# Minibinder mutations against the chaperone CsaA

The target was CsaA, a chaperone associated with protein export, and the sequence used may cover just one domain.

Target sequence: MATIDDFKKLDIRVGKIIVVEDFPEARKPAFKITIDFGEEIGLKKSSAQVIKYYKKGDLMGRLVLGVVNFPPRQIGPFISETLTLGVPDLEGDCILIKPDGENAVIGGKLF

Its site combined strand residues, including Lys16, Ile18, Val19, Asp36, Leu43 and Lys45, with loop residues, including Glu39, Glu40, Met60 and Ile106. It thus offered both acidic groups and hydrophobic surface.

Starting 90-residue minibinder: GGSSPASLLSKKSKEYAIRLLEAMAKNESASEELKKYSIEVVIAAGLKVQEKNPREGLELLEELMAKLPKDSPAYKLIKEAYEEAKRRLQ

Here is the predicted structure of the unmutated complex.
């Protein structure tokens, strides 16, 4: 059973997507994204299997939530530095999570 | 380099500003809104460095300007921040 202390172990932050690149080396269709999590955390790279609902233009400038305190993960030639959060549609494809309000702070911690 | 808390913060701010500007330089399809966001963040980081170490702040702003075309809106904004910072030292 999880506790509030377990929740607090995750460092989940608001970030802004500033770069989106094709990821042709990926086994499943994906983008490489660079996310600005603010000065404290800095820029982090992630891969995102979000091609069903998102073109590059839909992603650029978008606010997202990401876990920033996991160890880096090798995905082929790519090193993923953050887990970008999403929820599934009926077929299991990713729908990104973002803050509901316009005044969310870049680098703000999920609580 | 130095290991003081102020020196470590200044280095962190400098690295963040440089990496952000470099990422945006590679992003030819960025919207005007995203470009503005990135430049404002870069300028804010540069001014934060200057507040702790004015010479390092000016050097950072010069380095950031050197990465940009002189006729770009980004260059003009950073140059204004640089000139204001330089006036404060006089």

The binder faced this site with its first two helices and the loop between them. All structures and binding effects here were computed, not measured, and may be mistaken.

## 1. Ser13Leu and Leu64Ala

The binder's Ser13, in helix 1, hydrogen-bonded to the target's Glu39, while Leu64 in helix 3 had no stable target contact. Modeling suggested that the double mutant lost much of its affinity. No reliable bound structure emerged. Shortening Leu64 may have weakened the binder's own packing, but the two effects could not be separated.

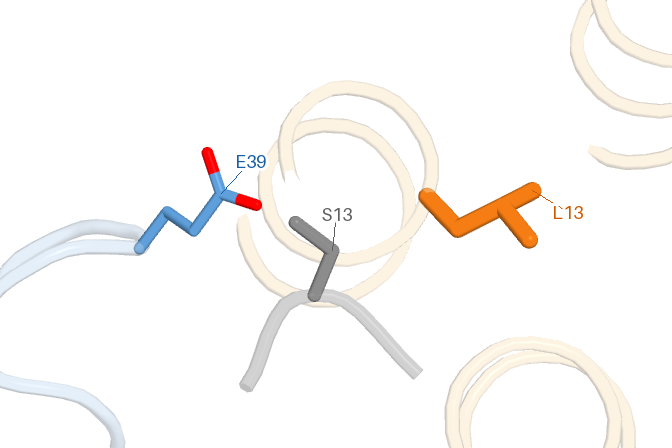
Ser13Leu overlaid on the earlier design's pose near the target's Glu39, with the old side chain gray, the new one orange and target residues blue. In every panel, a dashed line is a polar contact in that particular model; only those that persist from model to model count as bonds in the text.

## 2. Ala23Pro and Tyr37Leu

Ala23 in helix 1 grazed the target's Ile18, Val19 and Leu43. Tyr37 in helix 2 lay against the target's Lys16 and Ile106 and hydrogen-bonded to its Asp36. The pair was predicted to be strongly affinity-reducing, and its placement was uncertain. Either mutation could have been responsible, since proline disrupts helices and leucine lacks tyrosine's hydroxyl.

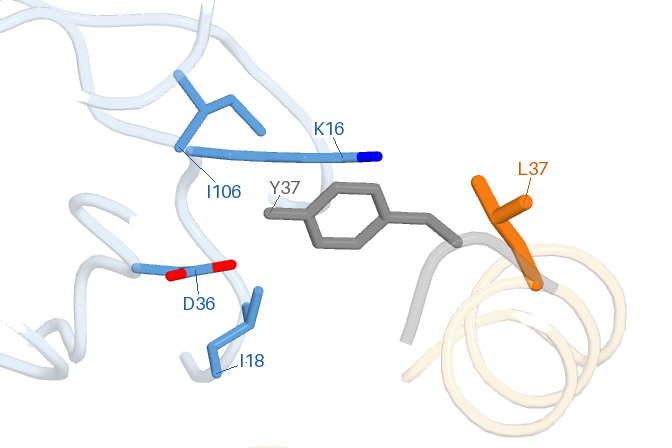
Tyr37Leu with the target's Lys16, Ile18, Asp36 and Ile106.

## 3. Glu15Arg and Leu47Met

Neither Glu15 in helix 1 nor Leu47 in helix 2 consistently touched the target. The mutant's modeled grip was about the same, and the starting design was retained. Both new side chains also stayed off the interface, probably explaining the indifference. Elsewhere, the binder's Lys12 gained contact with the target's Glu39, and its Lys26 sat near the target's like-charged Lys45.

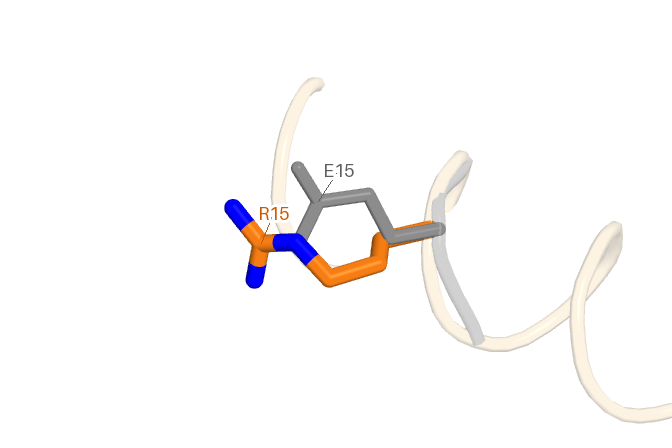
Glu15Arg, with no target residue close enough to draw.

## 4. Ser13Lys, Asn27Trp and Lys48His

The binder's Ser13 hydrogen-bonded to the target's Glu39, with which Lys48 in helix 2 formed a salt bridge. Asn27, in the binder's loop, bonded to the backbone of the target's Ile18 and touched its Met60. Predicted affinity went down. The complex could not be modeled confidently, perhaps because three polar interactions were disturbed together and histidine, usually uncharged, replaces lysine poorly.

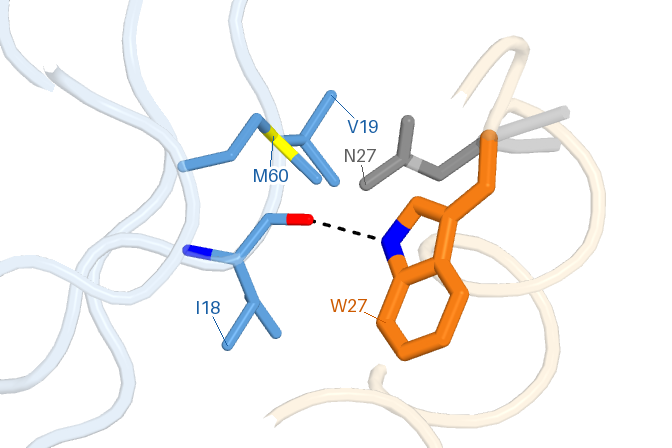
Asn27Trp with the target's Ile18, Val19 and Met60.

## 5. Ser13Asn and Tyr37Met

The binder's Ser13 and Tyr37 supplied hydrogen bonds to the target's Glu39 and Asp36, respectively. With both replaced, modeling indicated a large loss of affinity and gave no dependable pose. Methionine could offer neither tyrosine's flat ring nor its hydroxyl, a plausible cause, although Asn13 may have contributed.

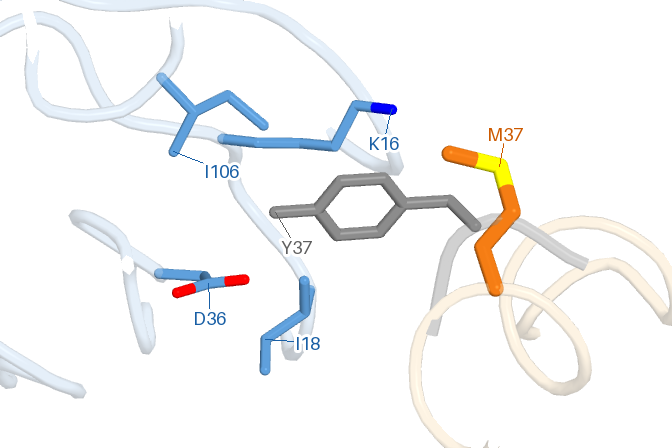
Tyr37Met with the target's Lys16, Ile18, Asp36 and Ile106.

## 6. Ala23Leu and Leu34Gln

The binder's Ala23 sat at the edge of the target's Ile18, Val19 and Leu43, and Leu34 in helix 2 rested on that same Ile18. The computed effect was sharply affinity-reducing, with the binding arrangement unresolved. Leucine may have crowded position 23, or polar glutamine may have covered the hydrophobic patch poorly.

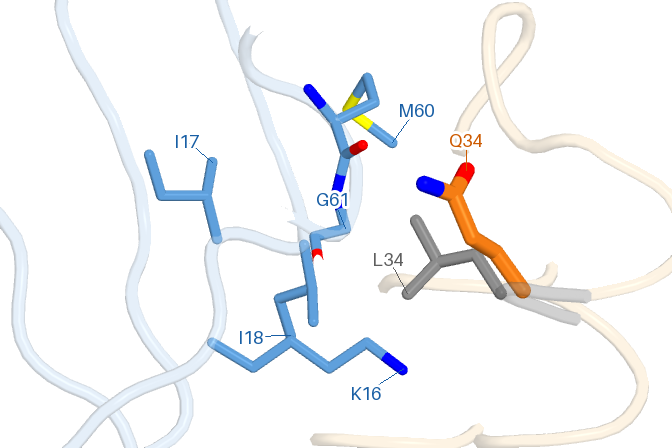
Leu34Gln with the target's Lys16, Ile17, Ile18, Met60 and Gly61.

## 7. Arg19Met and Leu20Ala

In helix 1, Arg19 leaned on the target's Leu43, and Leu20 lightly touched its Ile18, Asp36 and Leu43. The mutant's predicted grip loosened, and no trustworthy pose was found. Alanine might have left a gap beneath the helix, though its effect was not isolated from that of Met19.

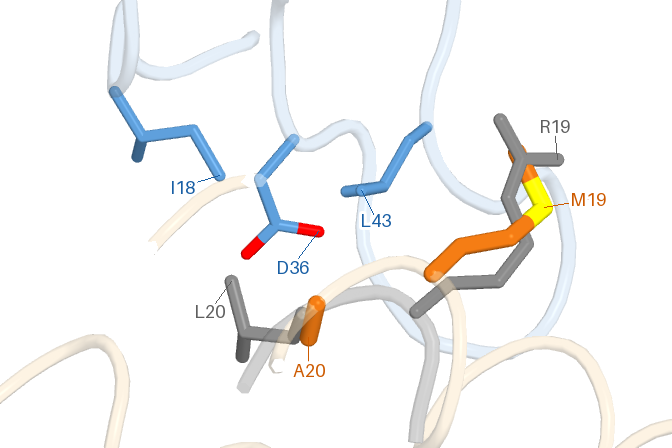
Arg19Met and Leu20Ala with the target's Ile18, Asp36 and Leu43.

## 8. Lys12Arg and Arg19Asn

Lys12 in helix 1 lay against the target's Glu40 and hydrogen-bonded to its backbone, while the binder's Arg19 touched the target's Leu43. Predicted affinity went up, and this mutant became the best design so far. Arg12 still touched Glu40, without the hydrogen bond, and Asn19 still touched Leu43. These contacts did not explain the gain, but suggested that neither that bond nor a long side chain at 19 was essential.

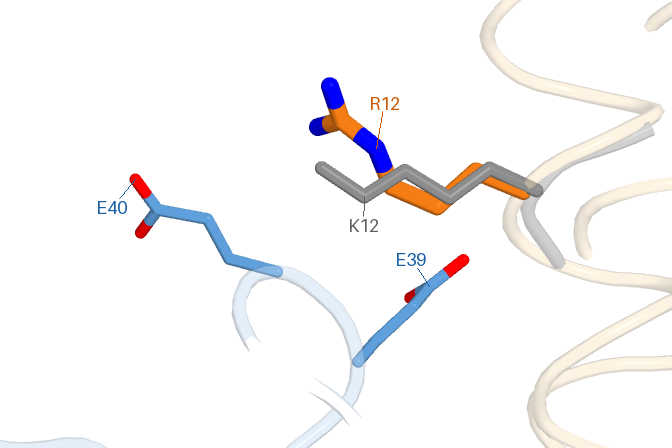
Lys12Arg with the target's Glu39 and Glu40.

## 9. Ser13Lys

This single mutation replaced the binder serine that hydrogen-bonded to the target's Glu39. Modeling suggested that the binder lost affinity relative to the best design so far. Lys13 lay against Glu39 but formed neither a hydrogen bond nor a salt bridge. The flexible lysine may have been poorly placed to pair with the acid: a nearby opposite charge was not enough.

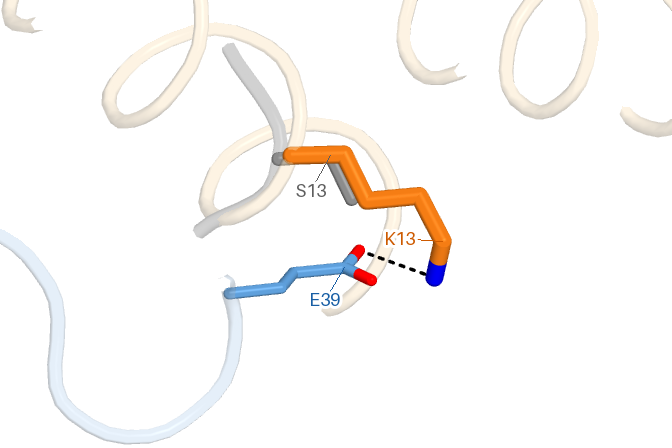
Ser13Lys with the target's Glu39.

## 10. Tyr16Lys and Lys26Asp

Tyr16 in helix 1 hydrogen-bonded to the target's Asp36 and covered that residue along with Gly38, Glu39 and Gly42. The binder's Lys26 sat near the target's Lys45. The combination was computed to be strongly affinity-reducing and had no well-defined pose. Both new charges looked complementary to the target, so losing the ring, which could lie flat over glycine backbone, was the likelier cause.

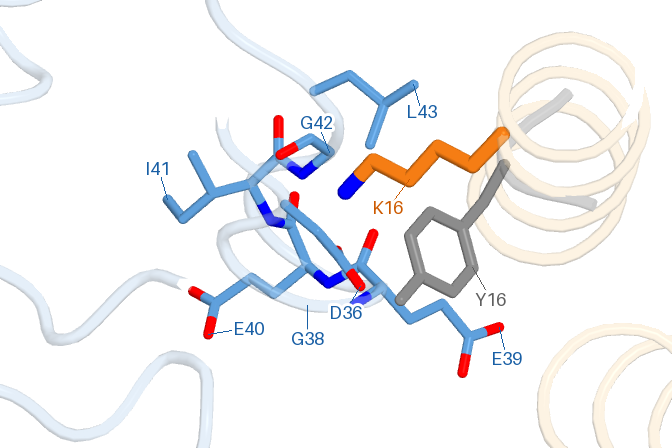
Tyr16Lys overlaid on the earlier design's pose, with the target's Asp36, Gly38, Glu39 and Gly42 among the residues drawn.

## 11. Arg12Leu and Tyr16Ser

The binder's Arg12 touched the target's Glu40, and Tyr16 spanned its Asp36 and the adjoining loop. The modeled grip loosened greatly, leaving the binder's position in doubt. Serine kept a hydroxyl but was probably too short to reach Asp36 or cover the loop. Leu12 also removed a positive charge near the target's acids.

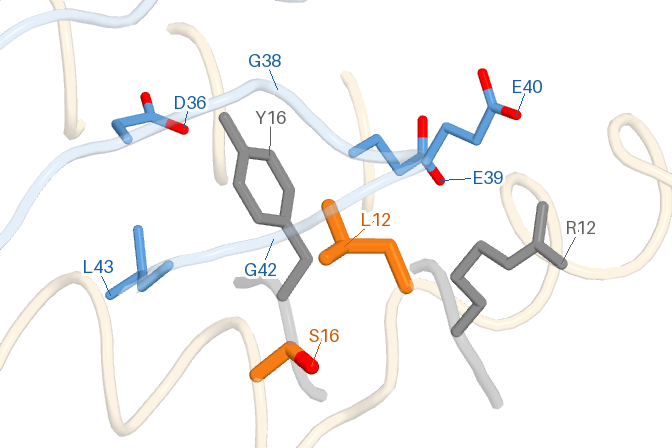
Tyr16Ser and Arg12Leu overlaid on the earlier design's pose, with target residues including Asp36, Glu39 and Glu40.

## 12. Val41Ser

Val41 in helix 2 made no lasting contact with the target. Predicted affinity rose, and the mutation was carried into the best design so far. Ser41 made no stable contact either, but the binder's Leu34 now also touched the target's Gly61. The benefit was presumably indirect, perhaps because a smaller side chain let helix 2 settle differently.

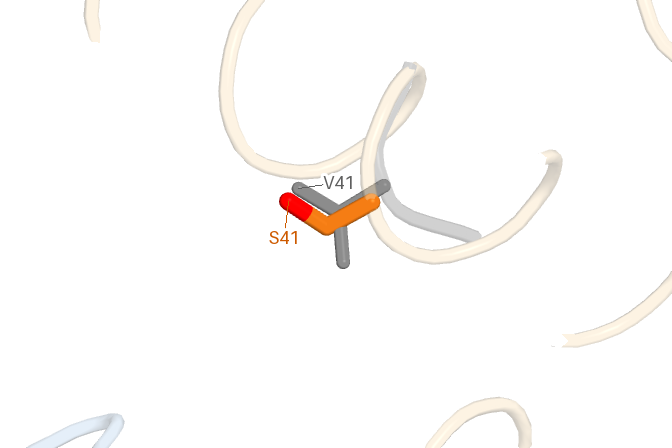
Val41Ser, with no target residue near enough to be shown.

## 13. Ser13Leu and Ser29Asp

The binder's Ser13 touched and hydrogen-bonded to the target's Glu39, and Ser29 in the loop brushed the target's Met60. Modeling suggested a gain in affinity, and both mutations joined the best design so far. Leu13 rested on Glu39, possibly along its nonpolar stem, while Asp29 had no regular target contact. Neither could be credited alone, but the serine's hydrogen bond was evidently dispensable here. This cast suspicion on Leu64Ala in mutant 1, although the background had since changed.

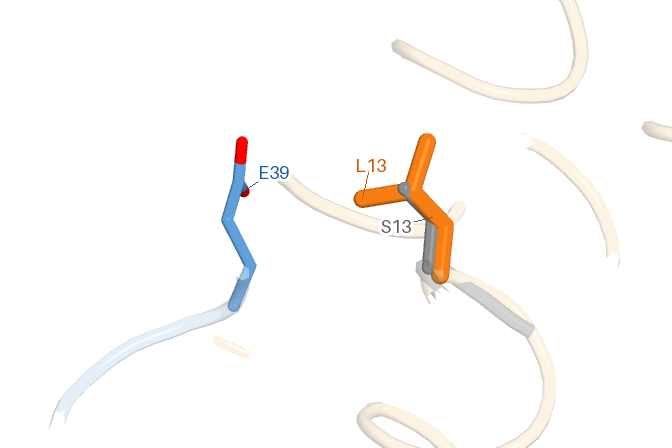
Ser13Leu with the target's Glu39.

## 14. Leu34Ser and Lys48Pro

In helix 2, Leu34 covered the target's Ile18 and Gly61, and Lys48 was salt-bridged to its Glu39. These mutations were predicted to be severely affinity-reducing, and no convincing complex was obtained. Serine would have stripped away hydrophobic cover, while proline would have removed the charge pair and strained the helix. Either might have sufficed.

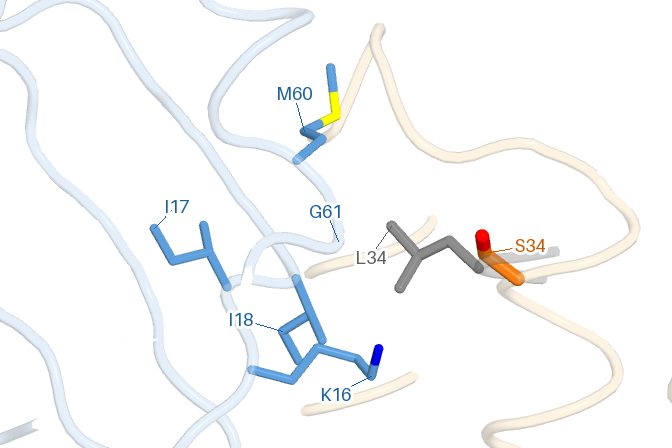
Leu34Ser overlaid on the earlier design's pose, with target residues including Ile18, Met60 and Gly61.

## 15. Tyr16Phe and Ala23Tyr

The binder's Tyr16 bonded to the target's Asp36 and covered the neighboring loop, while Ala23 only skimmed the target's Ile18, Val19 and Leu43. The predicted grip became far looser, with no secure pose. Phenylalanine kept the ring without the hydroxyl, hinting that the bond mattered, but a bulky Tyr23 could equally have pushed the helix away.

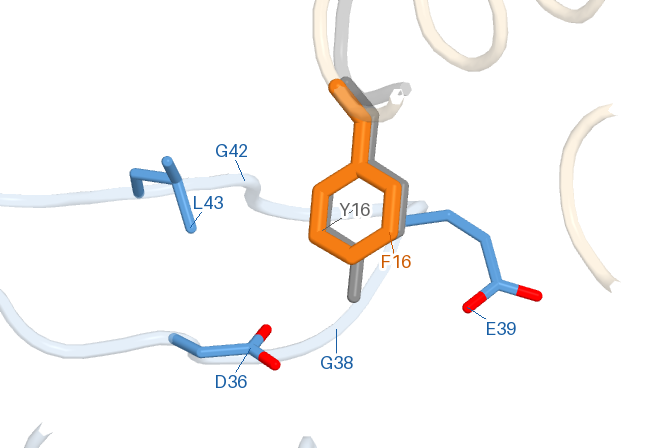
Tyr16Phe with the target's Asp36, Gly38, Glu39, Gly42 and Leu43.

## 16. Leu20Met, Ala23Ile and Lys48Glu

The binder's Leu20 and Ala23 made glancing contacts around the target's Ile18 and Leu43, and Lys48 paired with its Glu39. Computed affinity fell steeply. Met20 now pressed on the target's Ile18 and Asp36, and Ile23 on Ile18 and Leu43, but Glu48 put a negative charge beside Glu39. The binder's Arg12 and Asn19 also lost their contacts with the target's Glu40 and Leu43. Charge repulsion, displacement of helix 1 by the new side chains, or both probably outweighed the added packing.

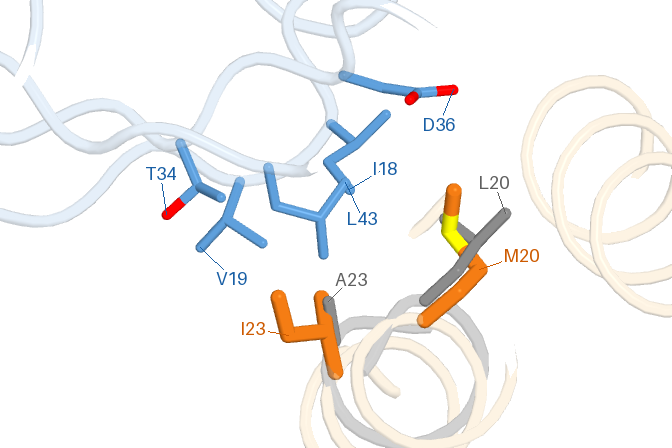
Leu20Met and Ala23Ile with target residues including Ile18, Asp36 and Leu43.

## 17. Tyr16Lys, Leu20Tyr and Lys48Asn

The binder's Tyr16 bonded to the target's Asp36, Leu20 lay loosely beside that acid, and Lys48 formed the salt bridge to the target's Glu39. Modeling pointed to a large affinity loss and could not place the mutant reliably. Two polar anchors were replaced together, and a tyrosine one helical turn along apparently could not compensate.

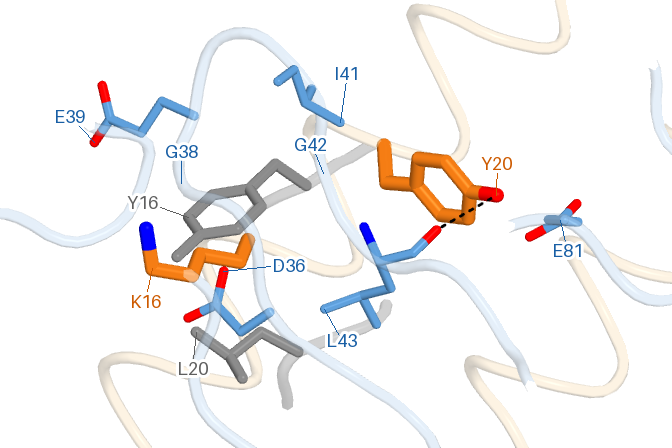
Tyr16Lys and Leu20Tyr with target residues including Asp36, Glu39 and Leu43.

## 18. Ala23Lys and Tyr37Phe

The binder's Ala23 bordered the target's hydrophobic patch, and Tyr37 touched the target's Lys16, Asp36 and Ile106, hydrogen-bonding to Asp36. The predicted effect was heavily affinity-reducing, and the pose was indeterminate. Phenylalanine could not make that bond, and lysine brought length and charge to a seemingly tight, nonpolar spot. Their shares of the loss remained unknown.

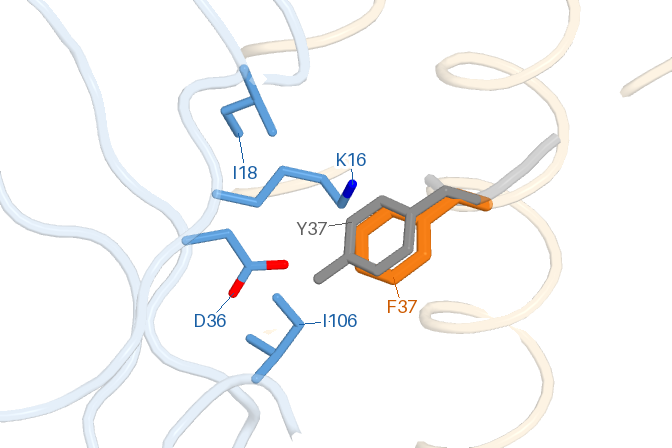
Tyr37Phe overlaid on the earlier design's pose, with the target's Lys16, Ile18, Asp36 and Ile106.

## 19. Asn27Thr, Ser38Met and Leu61Phe

The binder's Asn27 bonded to the backbone of the target's Ile18 and touched its Met60. Ser38 in helix 2 and Leu61 in helix 3 had no persistent target contacts. The modeled grip tightened, and all three mutations were kept. Thr27 gave up the hydrogen bond but lay against the target's Val19 and Met60. Met38 reached Ile18, the binder's Lys26 gained contact with Val19, and Phe61 stayed off the interface. Fuller coverage of the hydrophobic patch was the likely reason, though no mutation was tested alone.

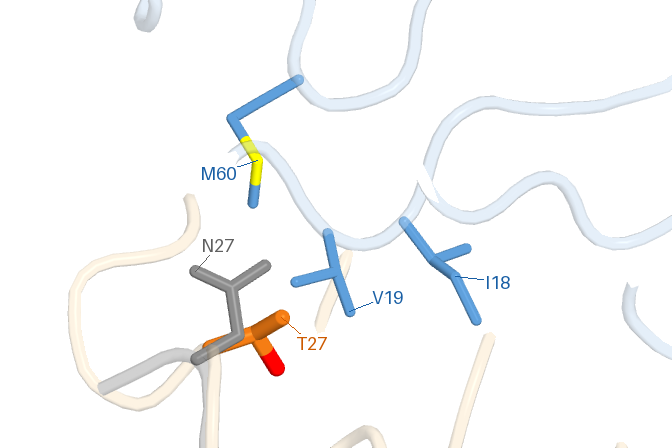
Asn27Thr with the target's Ile18, Val19 and Met60.

## The best design overall

Mutant 19 was the best overall, carrying Lys12Arg, Ser13Leu, Arg19Asn, Asn27Thr, Ser29Asp, Ser38Met, Val41Ser and Leu61Phe. It was predicted to bind far better than the starting design, with a confidently modeled interface.

Final sequence: GGSSPASLLSKRLKEYAINLLEAMAKTEDASEELKKYMIESVIAAGLKVQEKNPREGLELFEELMAKLPKDSPAYKLIKEAYEEAKRRLQ

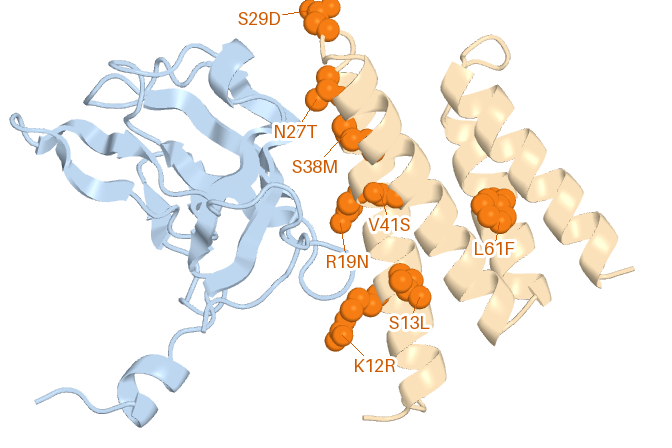
The whole final complex, with the target pale blue, the binder pale orange and side chains that differ from the start as orange spheres.

## What the predictions favored

On the acidic side, the predictions favored binder tyrosines at 16 and 37, both hydrogen-bonded to the target's Asp36, and Lys48 paired with its Glu39. Every mutant replacing one of these fared worse, although each carried other mutations too. The binder's Arg12, Leu13 and Asn19 completed this side, against the target's Glu40, Glu39 and Leu43, respectively.

Over the target's Ile18, Val19 and Met60, the predictions favored nonpolar packing from the binder's Leu34, Met38 and Thr27, with Leu20 and a small Ala23 retained. Just off the interface, serine was preferred to valine at binder position 41.

The binder changes to avoid, on the same computed evidence, were lysine at 13 and, less certainly because they came in combinations, larger residues at 23, polar residues at 34, an acid at 48, prolines within the contacting helices and the loss of either tyrosine's ring or hydroxyl.